Researcher: Which surface does the binder cover? The target is a CBM6 domain-containing protein from Streptosporangiales, possibly just one domain of it.

Target: MGAVPVVGEATAAPEGYVFAYQGSPTWVLVTMTAARRPDAYEVDLTTRDGRKVKLGNMTVQDGRGTWGATIPVAVHDILVLRFHTPGRDLLARFS

Starting nanobody: EVQLVESGGGVVQPGGSLRLSCVASRITSSLYLMAWYRQTPGNQRDWLATIYDDGAAYYADSVKGRFTVSRDNAKNTVYLQMNSLRPEDTALYYCRDMDDDYWGQGTLVTVSS

The predicted pose of the binder on its target:
Amino acid sequence: MGAVPVVGEATAAPEGYVFAYQGSPTWVLVTMTAARRPDAYEVDLTTRDGRKVKLGNMTVQDGRGTWGATIPVAVHDILVLRFHTPGRDLLARFS
Amino acid sequence: EVQLVESGGGVVQPGGSLRLSCVASRITSSLYLMAWYRQTPGNQRDWLATIYDDGAAYYADSVKGRFTVSRDNAKNTVYLQMNSLRPEDTALYYCRDMDDDYWGQGTLVTVSS
Repeated sequence: MGAVPVVGEATAAPEGYVFAYQGSPTWVLVTMTAARRPDAYEVDLTTRDGRKVKLGNMTVQDGRGTWGATIPVAVHDILVLRFHTPGRDLLARFS
Repeated sequence: EVQLVESGGGVVQPGGSLRLSCVASRITSSLYLMAWYRQTPGNQRDWLATIYDDGAAYYADSVKGRFTVSRDNAKNTVYLQMNSLRPEDTALYYCRDMDDDYWGQGTLVTVSS
């Protein structure tokens, strides 16, 4: 499975990448490489069957960081991860 | 924020078709992911279909092949084409903004002979 870019809705330039690992449990790894302020994100995912799952809060330092969470669905069931900040959201689209 | 208004519900015979519309207004949401649900009395809302801003769509098994979701971004409108309707499709149908978690008020579909 390839890396999924994390992008702002207004731009195509990636600020990081998401990797998903099918397992028991399935989990995701987020690597931010060029994040802008704010440096804190509330992360959720939307599944194929219409659920929104809160994954927790991610922080970055100096525009970079690594973060992970387990998820209660298979990789194939992930539609999008959304990274919420007060001024903007970032997206990682899986499908 | 967004205000969602569904329309197009009505009474139809089994085997018939209806097209539902969901118009979004007062839009501060991206409208990136939109979805259709339905609800019968005494039950939770059931997910039916989800559509990305680019038109890619996914369906619940119970409606796959009979229902088609589509959208017209210029009109900020999402559609649900419902074909081969059955009495068990009788429900209140809701549109949902999955990005900011807003719901419309619903439109009633009744399938009866």

Modeller: It covers a patch of strands and loops where target L79, V80 and L91 lie among charged residues, including R48, K52, R82 and R93. Every structure and binding effect here is a prediction, not a measurement. Numbering runs sequentially along each chain, without an antibody scheme. The baseline is the best design so far, initially this nanobody.

Researcher: Characterise the binding outcome of binder edits Y52→P + D54→E.

Modeller: Predicted binding is impaired. In CDR2, Y52 packs against target L79, R93 and S95 and hydrogen-bonds to the L79 backbone, while D54 forms a salt bridge with R93. The mutant has no reliable pose, and either edit could be responsible.

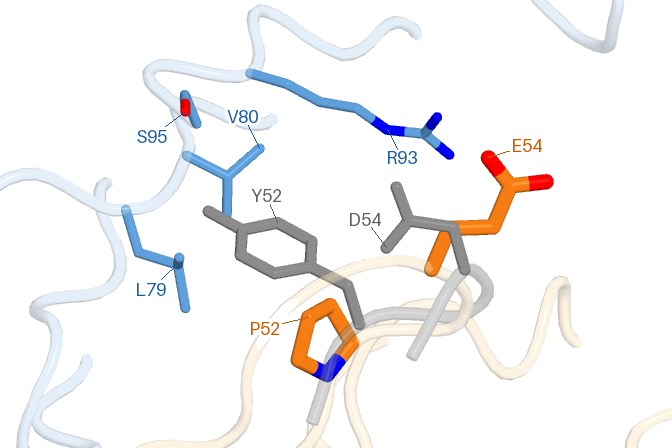
Y52→P + D54→E near target L79, V80, R93 and S95, with old side chains gray, new ones orange and target residues blue. In every panel, a dashed line is a polar contact in that particular model; the text counts only contacts that most of the models share.

Researcher: Does S30→G + M98→R improve the fit?

Modeller: No, modelled binding worsens, and placement becomes uncertain. S30 in CDR1 has no steady contact; M98 in CDR3 rests on target G50 and makes a backbone hydrogen bond to K52. Arginine might repel that lysine, but the edits aren't separated.

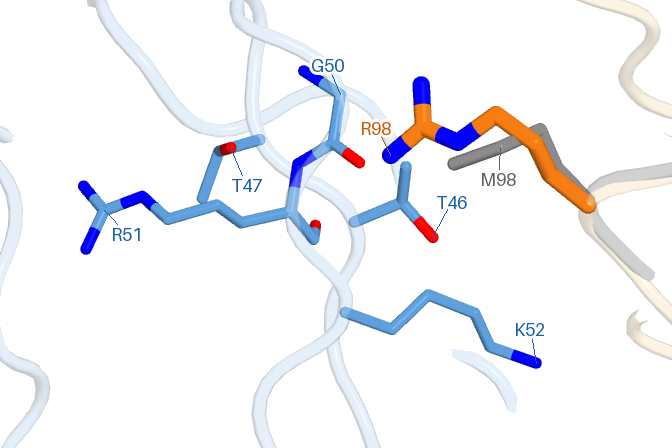
M98→R overlaid on the baseline pose near target T46, G50 and K52.

Researcher: True or false: Y58→N would favor binding.

Modeller: False; it is predicted to disfavor binding. This CDR2 tyrosine lies against target R48, L79 and S95. No dependable pose emerges with asparagine, which may be too short to replace those contacts.

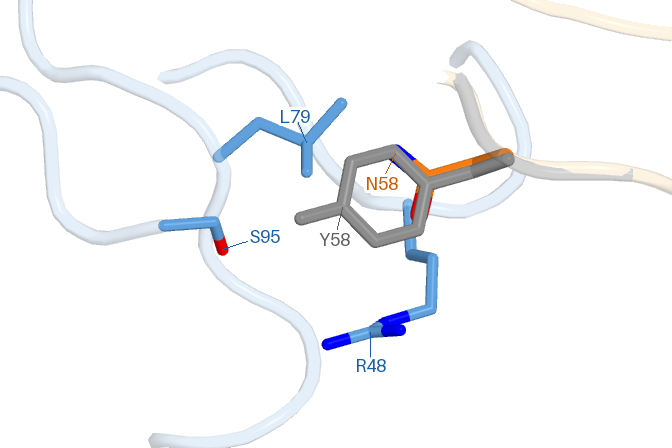
Y58→N overlaid on the baseline pose near target R48, L79 and S95.

Researcher: What is the expected affinity change for D54→E alone?

Modeller: A predicted decrease, without a settled pose. Glutamate keeps the charge but adds a carbon, so the salt bridge to target R93 may depend on aspartate's shorter reach.

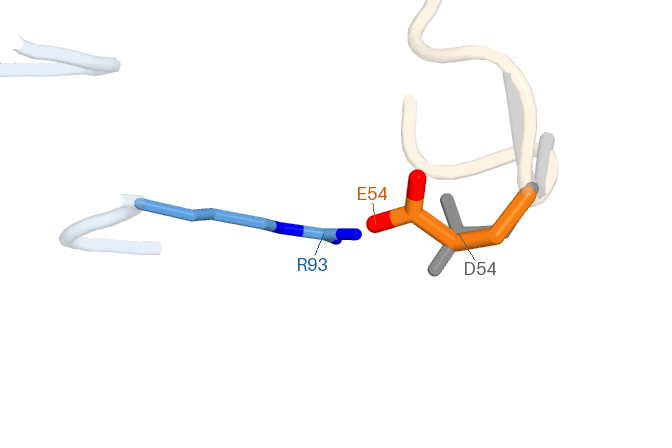
D54→E overlaid on the baseline pose beside target R93.

Researcher: Is A56→Y + Y58→G a poorer binder than the baseline?

Modeller: Yes, a poorer one in the prediction, and its position is unresolved. A56 in CDR2 only grazes target R93, while glycine removes the ring covering R48, L79 and S95. Added bulk, lost packing or both could matter.

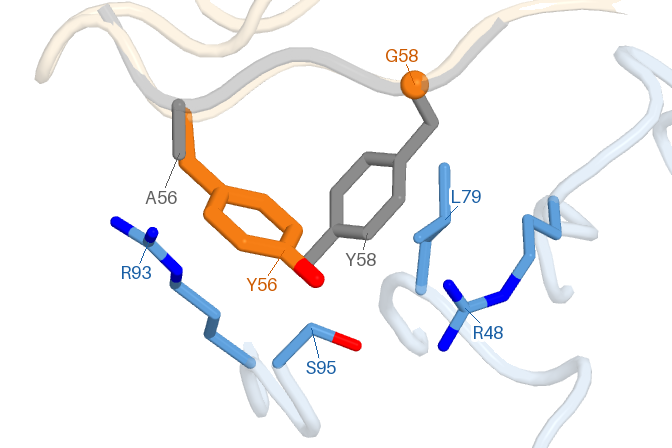
A56→Y + Y58→G overlaid on the baseline pose near target R48, L79, R93 and S95.

Researcher: How does D99→S affect binding?

Modeller: Computed binding is impaired. D99 in CDR3 packs against target R82, forms a salt bridge with it, and bonds to K52 through its backbone. The mutant cannot be placed reliably; losing the negative charge is a plausible cause.

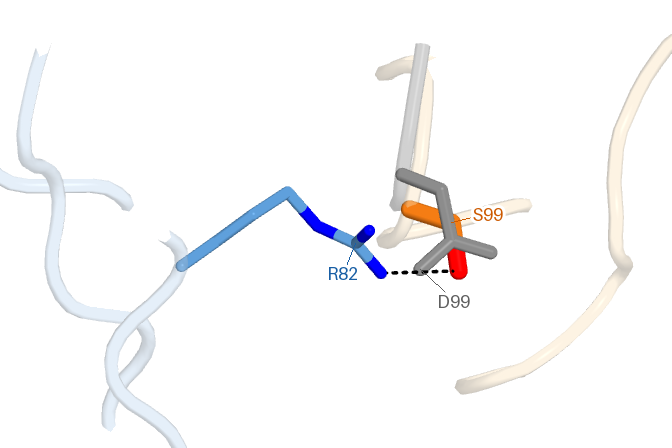
D99→S beside target R82.

Researcher: Does D101→W improve complementarity?

Modeller: No, predicted binding worsens. This CDR3 aspartate only brushes target K52. Tryptophan adds bulk and removes a charge, but with no trustworthy pose, the contacts leave the loss unexplained.

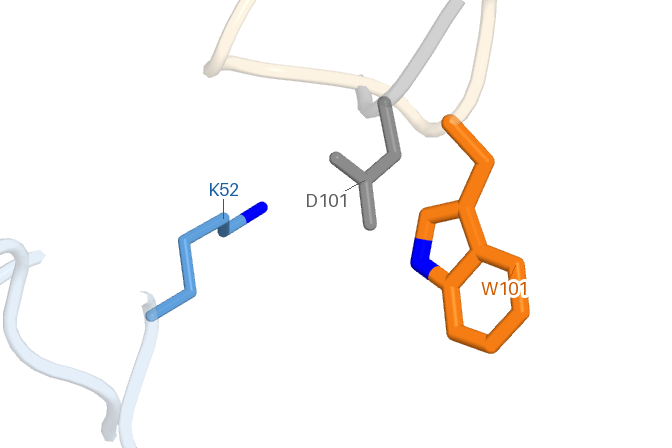
D101→W overlaid on the baseline pose near target K52.

Researcher: True or false: L33→F would help binding.

Modeller: False; it is expected to hurt. L33 in CDR1 packs against target T46. The mutant finds no clear pose, perhaps because a rigid ring is too large for that space.

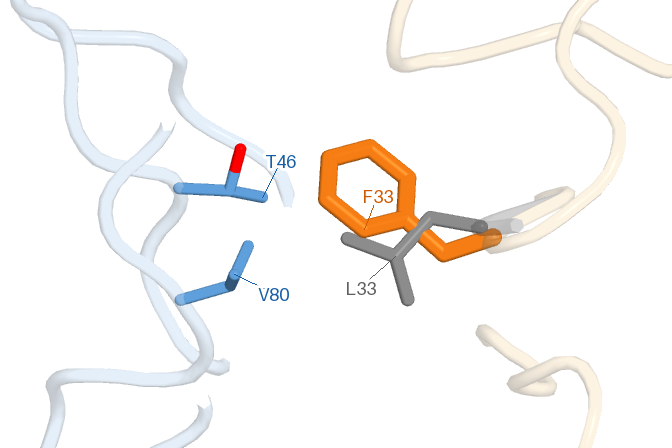
L33→F overlaid on the baseline pose near target T46 and V80.

Researcher: What affinity change is expected for Y32→W?

Modeller: A decrease is predicted. Y32 in CDR1 lies on hydrophobic target V80 and L91. Tryptophan suits that chemistry in principle, yet the pose is uncertain, suggesting that shape matters too.

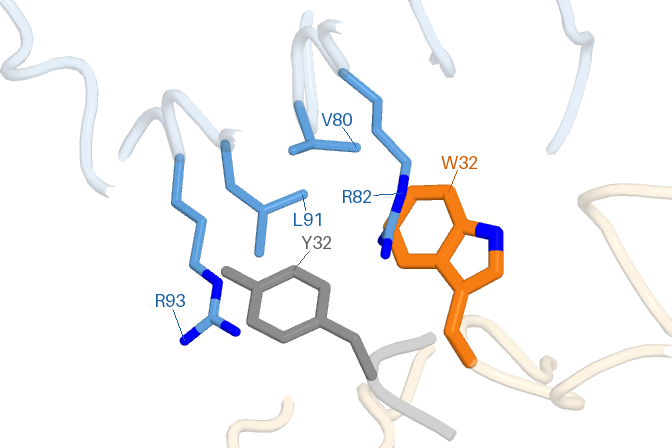
Y32→W near target V80, R82, L91 and R93.

Researcher: Is M98→Y + D99→S a poorer binder?

Modeller: Yes, as modelled, with no convincing pose. It alters the packing on target G50 and removes the charge facing R82. D99→S is unfavorable alone, so this says little about tyrosine.

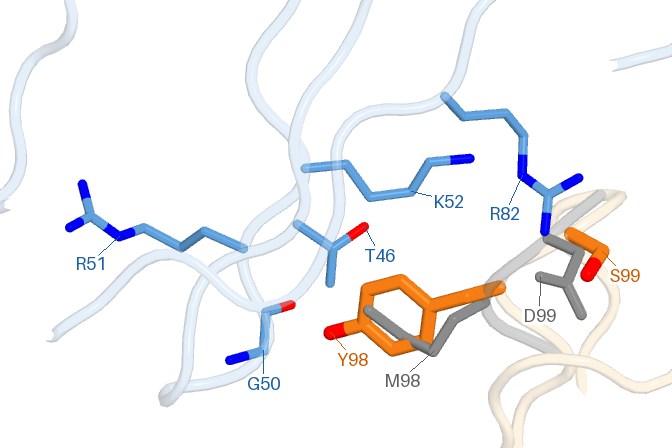
M98→Y + D99→S overlaid on the baseline pose near target G50, K52 and R82.

Researcher: Characterise the outcome of Y52→F.

Modeller: Predicted binding improves, making this the new baseline. Phenylalanine still packs on target L79 and R93, but loses the S95 contact and the hydrogen bond to the L79 backbone. The ring seems to be what counts; the hydroxyl's bond may not repay the cost of shedding water.

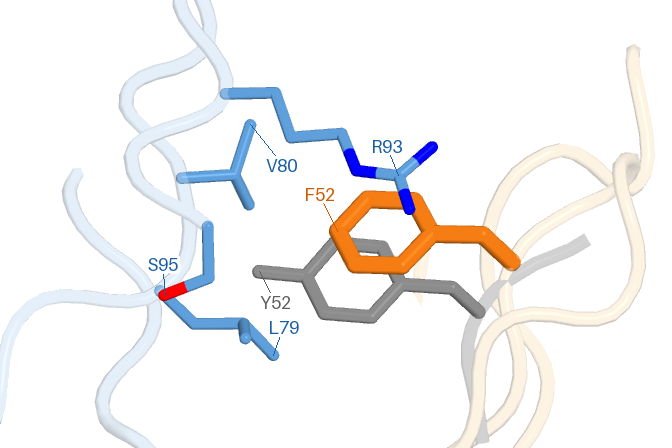
Y52→F near target L79, V80, R93 and S95.

Researcher: Does A57→G improve the fit?

Modeller: No, computed binding worsens. Neither residue at this CDR2 position touches the target steadily, so contacts don't explain it. Glycine might loosen the loop.

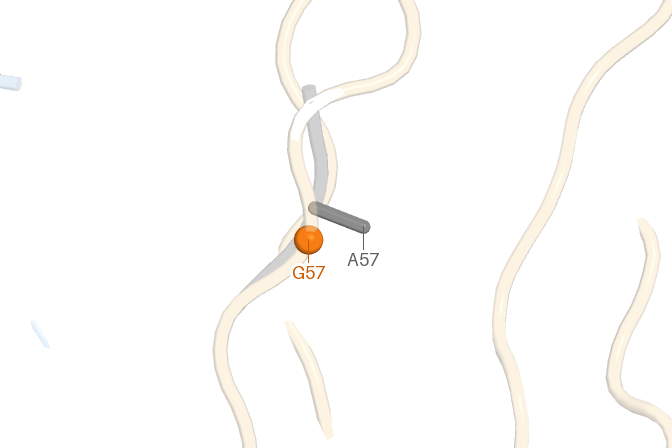
A57→G, with no target residue close enough to draw.

Researcher: True or false: F52→T would favor binding.

Modeller: False; the prediction is weaker binding and no secure pose. Small, polar threonine probably cannot cover target L79 and R93 as the ring does.

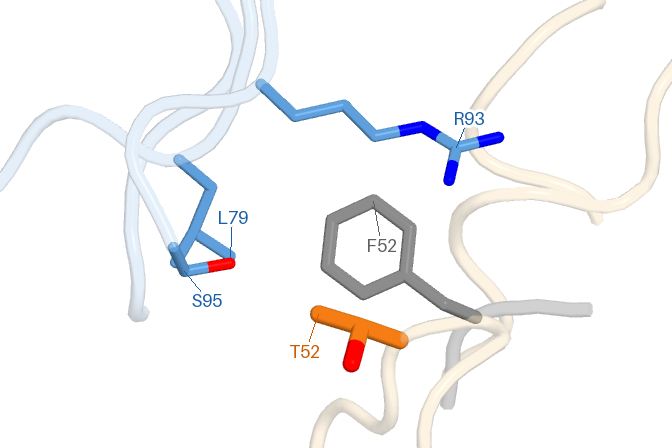
F52→T near target L79, R93 and S95.

Researcher: What is the expected affinity change for Y58→E?

Modeller: None to speak of is predicted, so the baseline keeps Y58. Tyrosine's packing on target R48, L79 and S95 and its bond to the S95 backbone give way to a salt bridge with R48. Binder T50 also loses contact with L79. The charge pair apparently compensates, an option that asparagine and glycine lack.

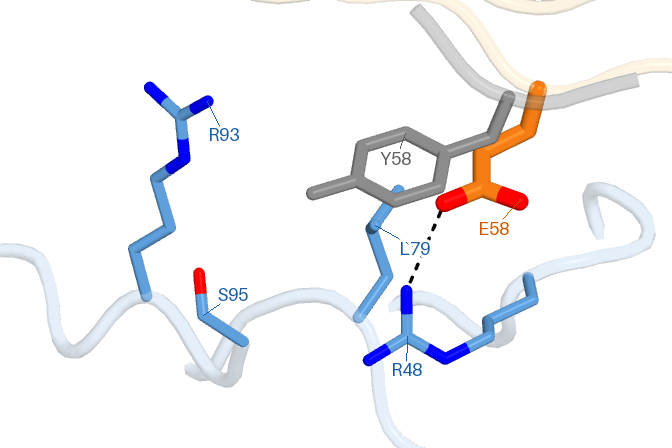
Y58→E near target R48, L79, R93 and S95.

Researcher: Is F52→L a poorer binder than the baseline?

Modeller: Yes, it is predicted to be poorer, and its placement is doubtful. Leucine is hydrophobic but lacks a flat aromatic face, which may be what fits against target L79 and R93.

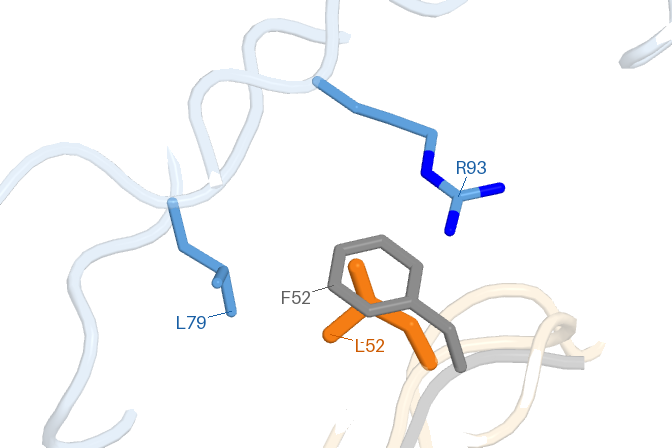
F52→L beside target L79 and R93.

Researcher: Characterise the outcome of Y32→L.

Modeller: Modelled binding is impaired, without a reliable pose. In this baseline Y32 packs on target L91. With both tryptophan and leucine unfavorable, tyrosine's size and shape seem to suit the spot.

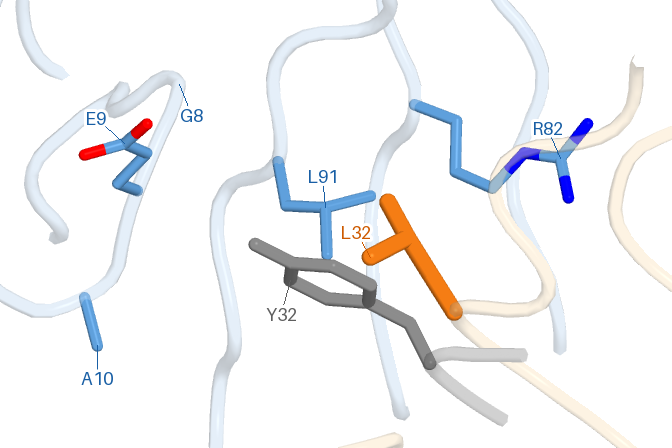
Y32→L near target G8, E9, A10, R82 and L91.

Researcher: Does A56→V + M98→I improve complementarity?

Modeller: Yes, predicted binding improves greatly, and both edits enter the baseline. Their own contacts hardly change: V56 grazes target R93, and I98 keeps the G50 packing and K52 backbone bond. Elsewhere, binder Y37 switches its hydrogen bond from the target's G50 backbone to that of D49. Binder T50 trades L79 packing for a bond to the R48 backbone, and F52 gains contact with V80. The beta-branched side chains may reseat the loops, but neither edit can be credited alone.

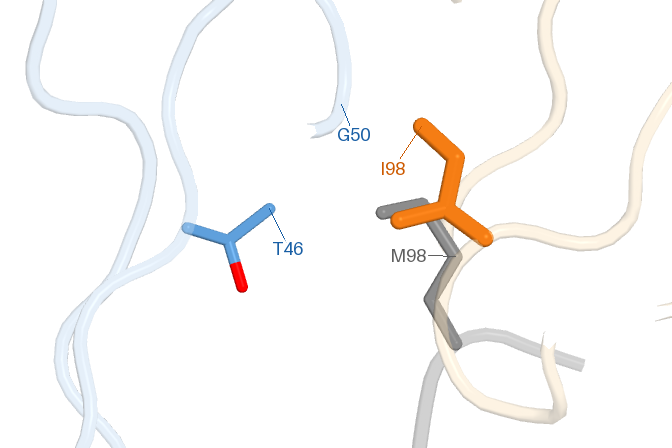
M98→I near target T46 and G50.

Researcher: True or false: F52→N would favor binding.

Modeller: False; predicted binding falls sharply. Packing on target L79, V80 and R93 is replaced by a hydrogen bond to S95, and binder W47 loses its bond to the R48 backbone. Binder Y32 picks up V80 and R93, and binder R96 no longer sits near the like charge of K52, but these gains apparently cannot replace the ring.

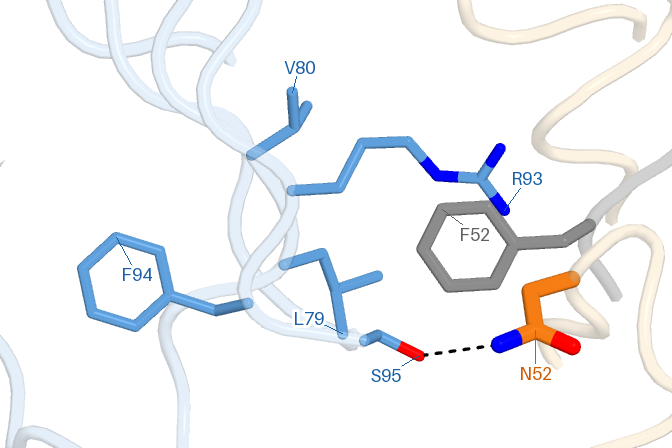
F52→N near target L79, V80, R93, F94 and S95.

Researcher: What affinity change is expected for D99→P?

Modeller: A predicted decrease. Proline keeps the backbone bond to target K52, adds one to R82 and packs against it, while binder D100 takes over the salt bridge. Binder L33 gains packing on T46, and I98 on K52. However, binder Y37, W47 and T50 lose their bonds to the backbone of target D49 and R48, which may outweigh those gains.

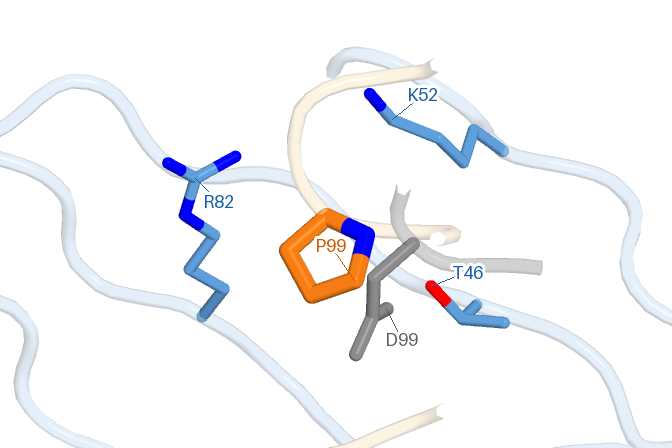
D99→P near target T46, K52 and R82.

Researcher: Which design is best overall, and what does this target want?

Modeller: The best carries Y52→F + A56→V + M98→I. It has a confidently modelled interface and is predicted to bind far better than the start.

Final design: EVQLVESGGGVVQPGGSLRLSCVASRITSSLYLMAWYRQTPGNQRDWLATIFDDGVAYYADSVKGRFTVSRDNAKNTVYLQMNSLRPEDTALYYCRDIDDDYWGQGTLVTVSS

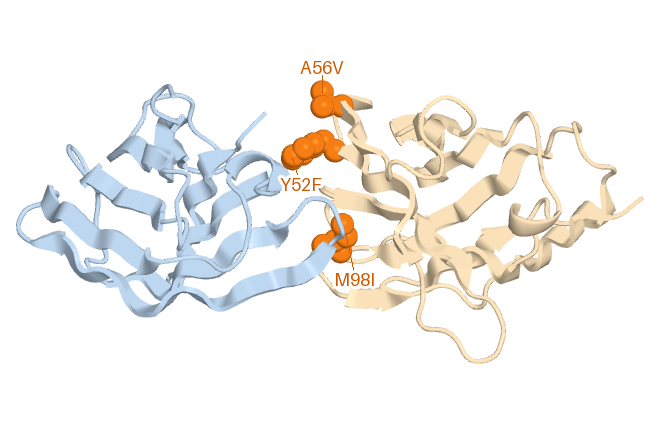
The final complex, with the target pale blue, the binder pale orange and changed side chains as orange spheres.

Modeller: The predictions favor phenylalanine at binder position 52, over target L79, V80 and R93, with aspartates at 54 and 99 pairing with R93 and R82. They favor Y32 against L91, L33 against L79, and V56 and I98 together. Position 58 accepts tyrosine for packing or, in the earlier baseline, glutamate for pairing with R48. Binder Y37, W47, T50 and R96 hydrogen-bond to the target backbone from R48 to G50, a network that appears worth preserving.

They disfavor non-aromatic residues at 52, a longer acid at 54, serine or proline at 99, larger rings at 32, 33 or 101, leucine at 32, glycine at 57 and asparagine at 58. Many of those mutants lack a dependable pose, so the reasons are less certain than the preferences.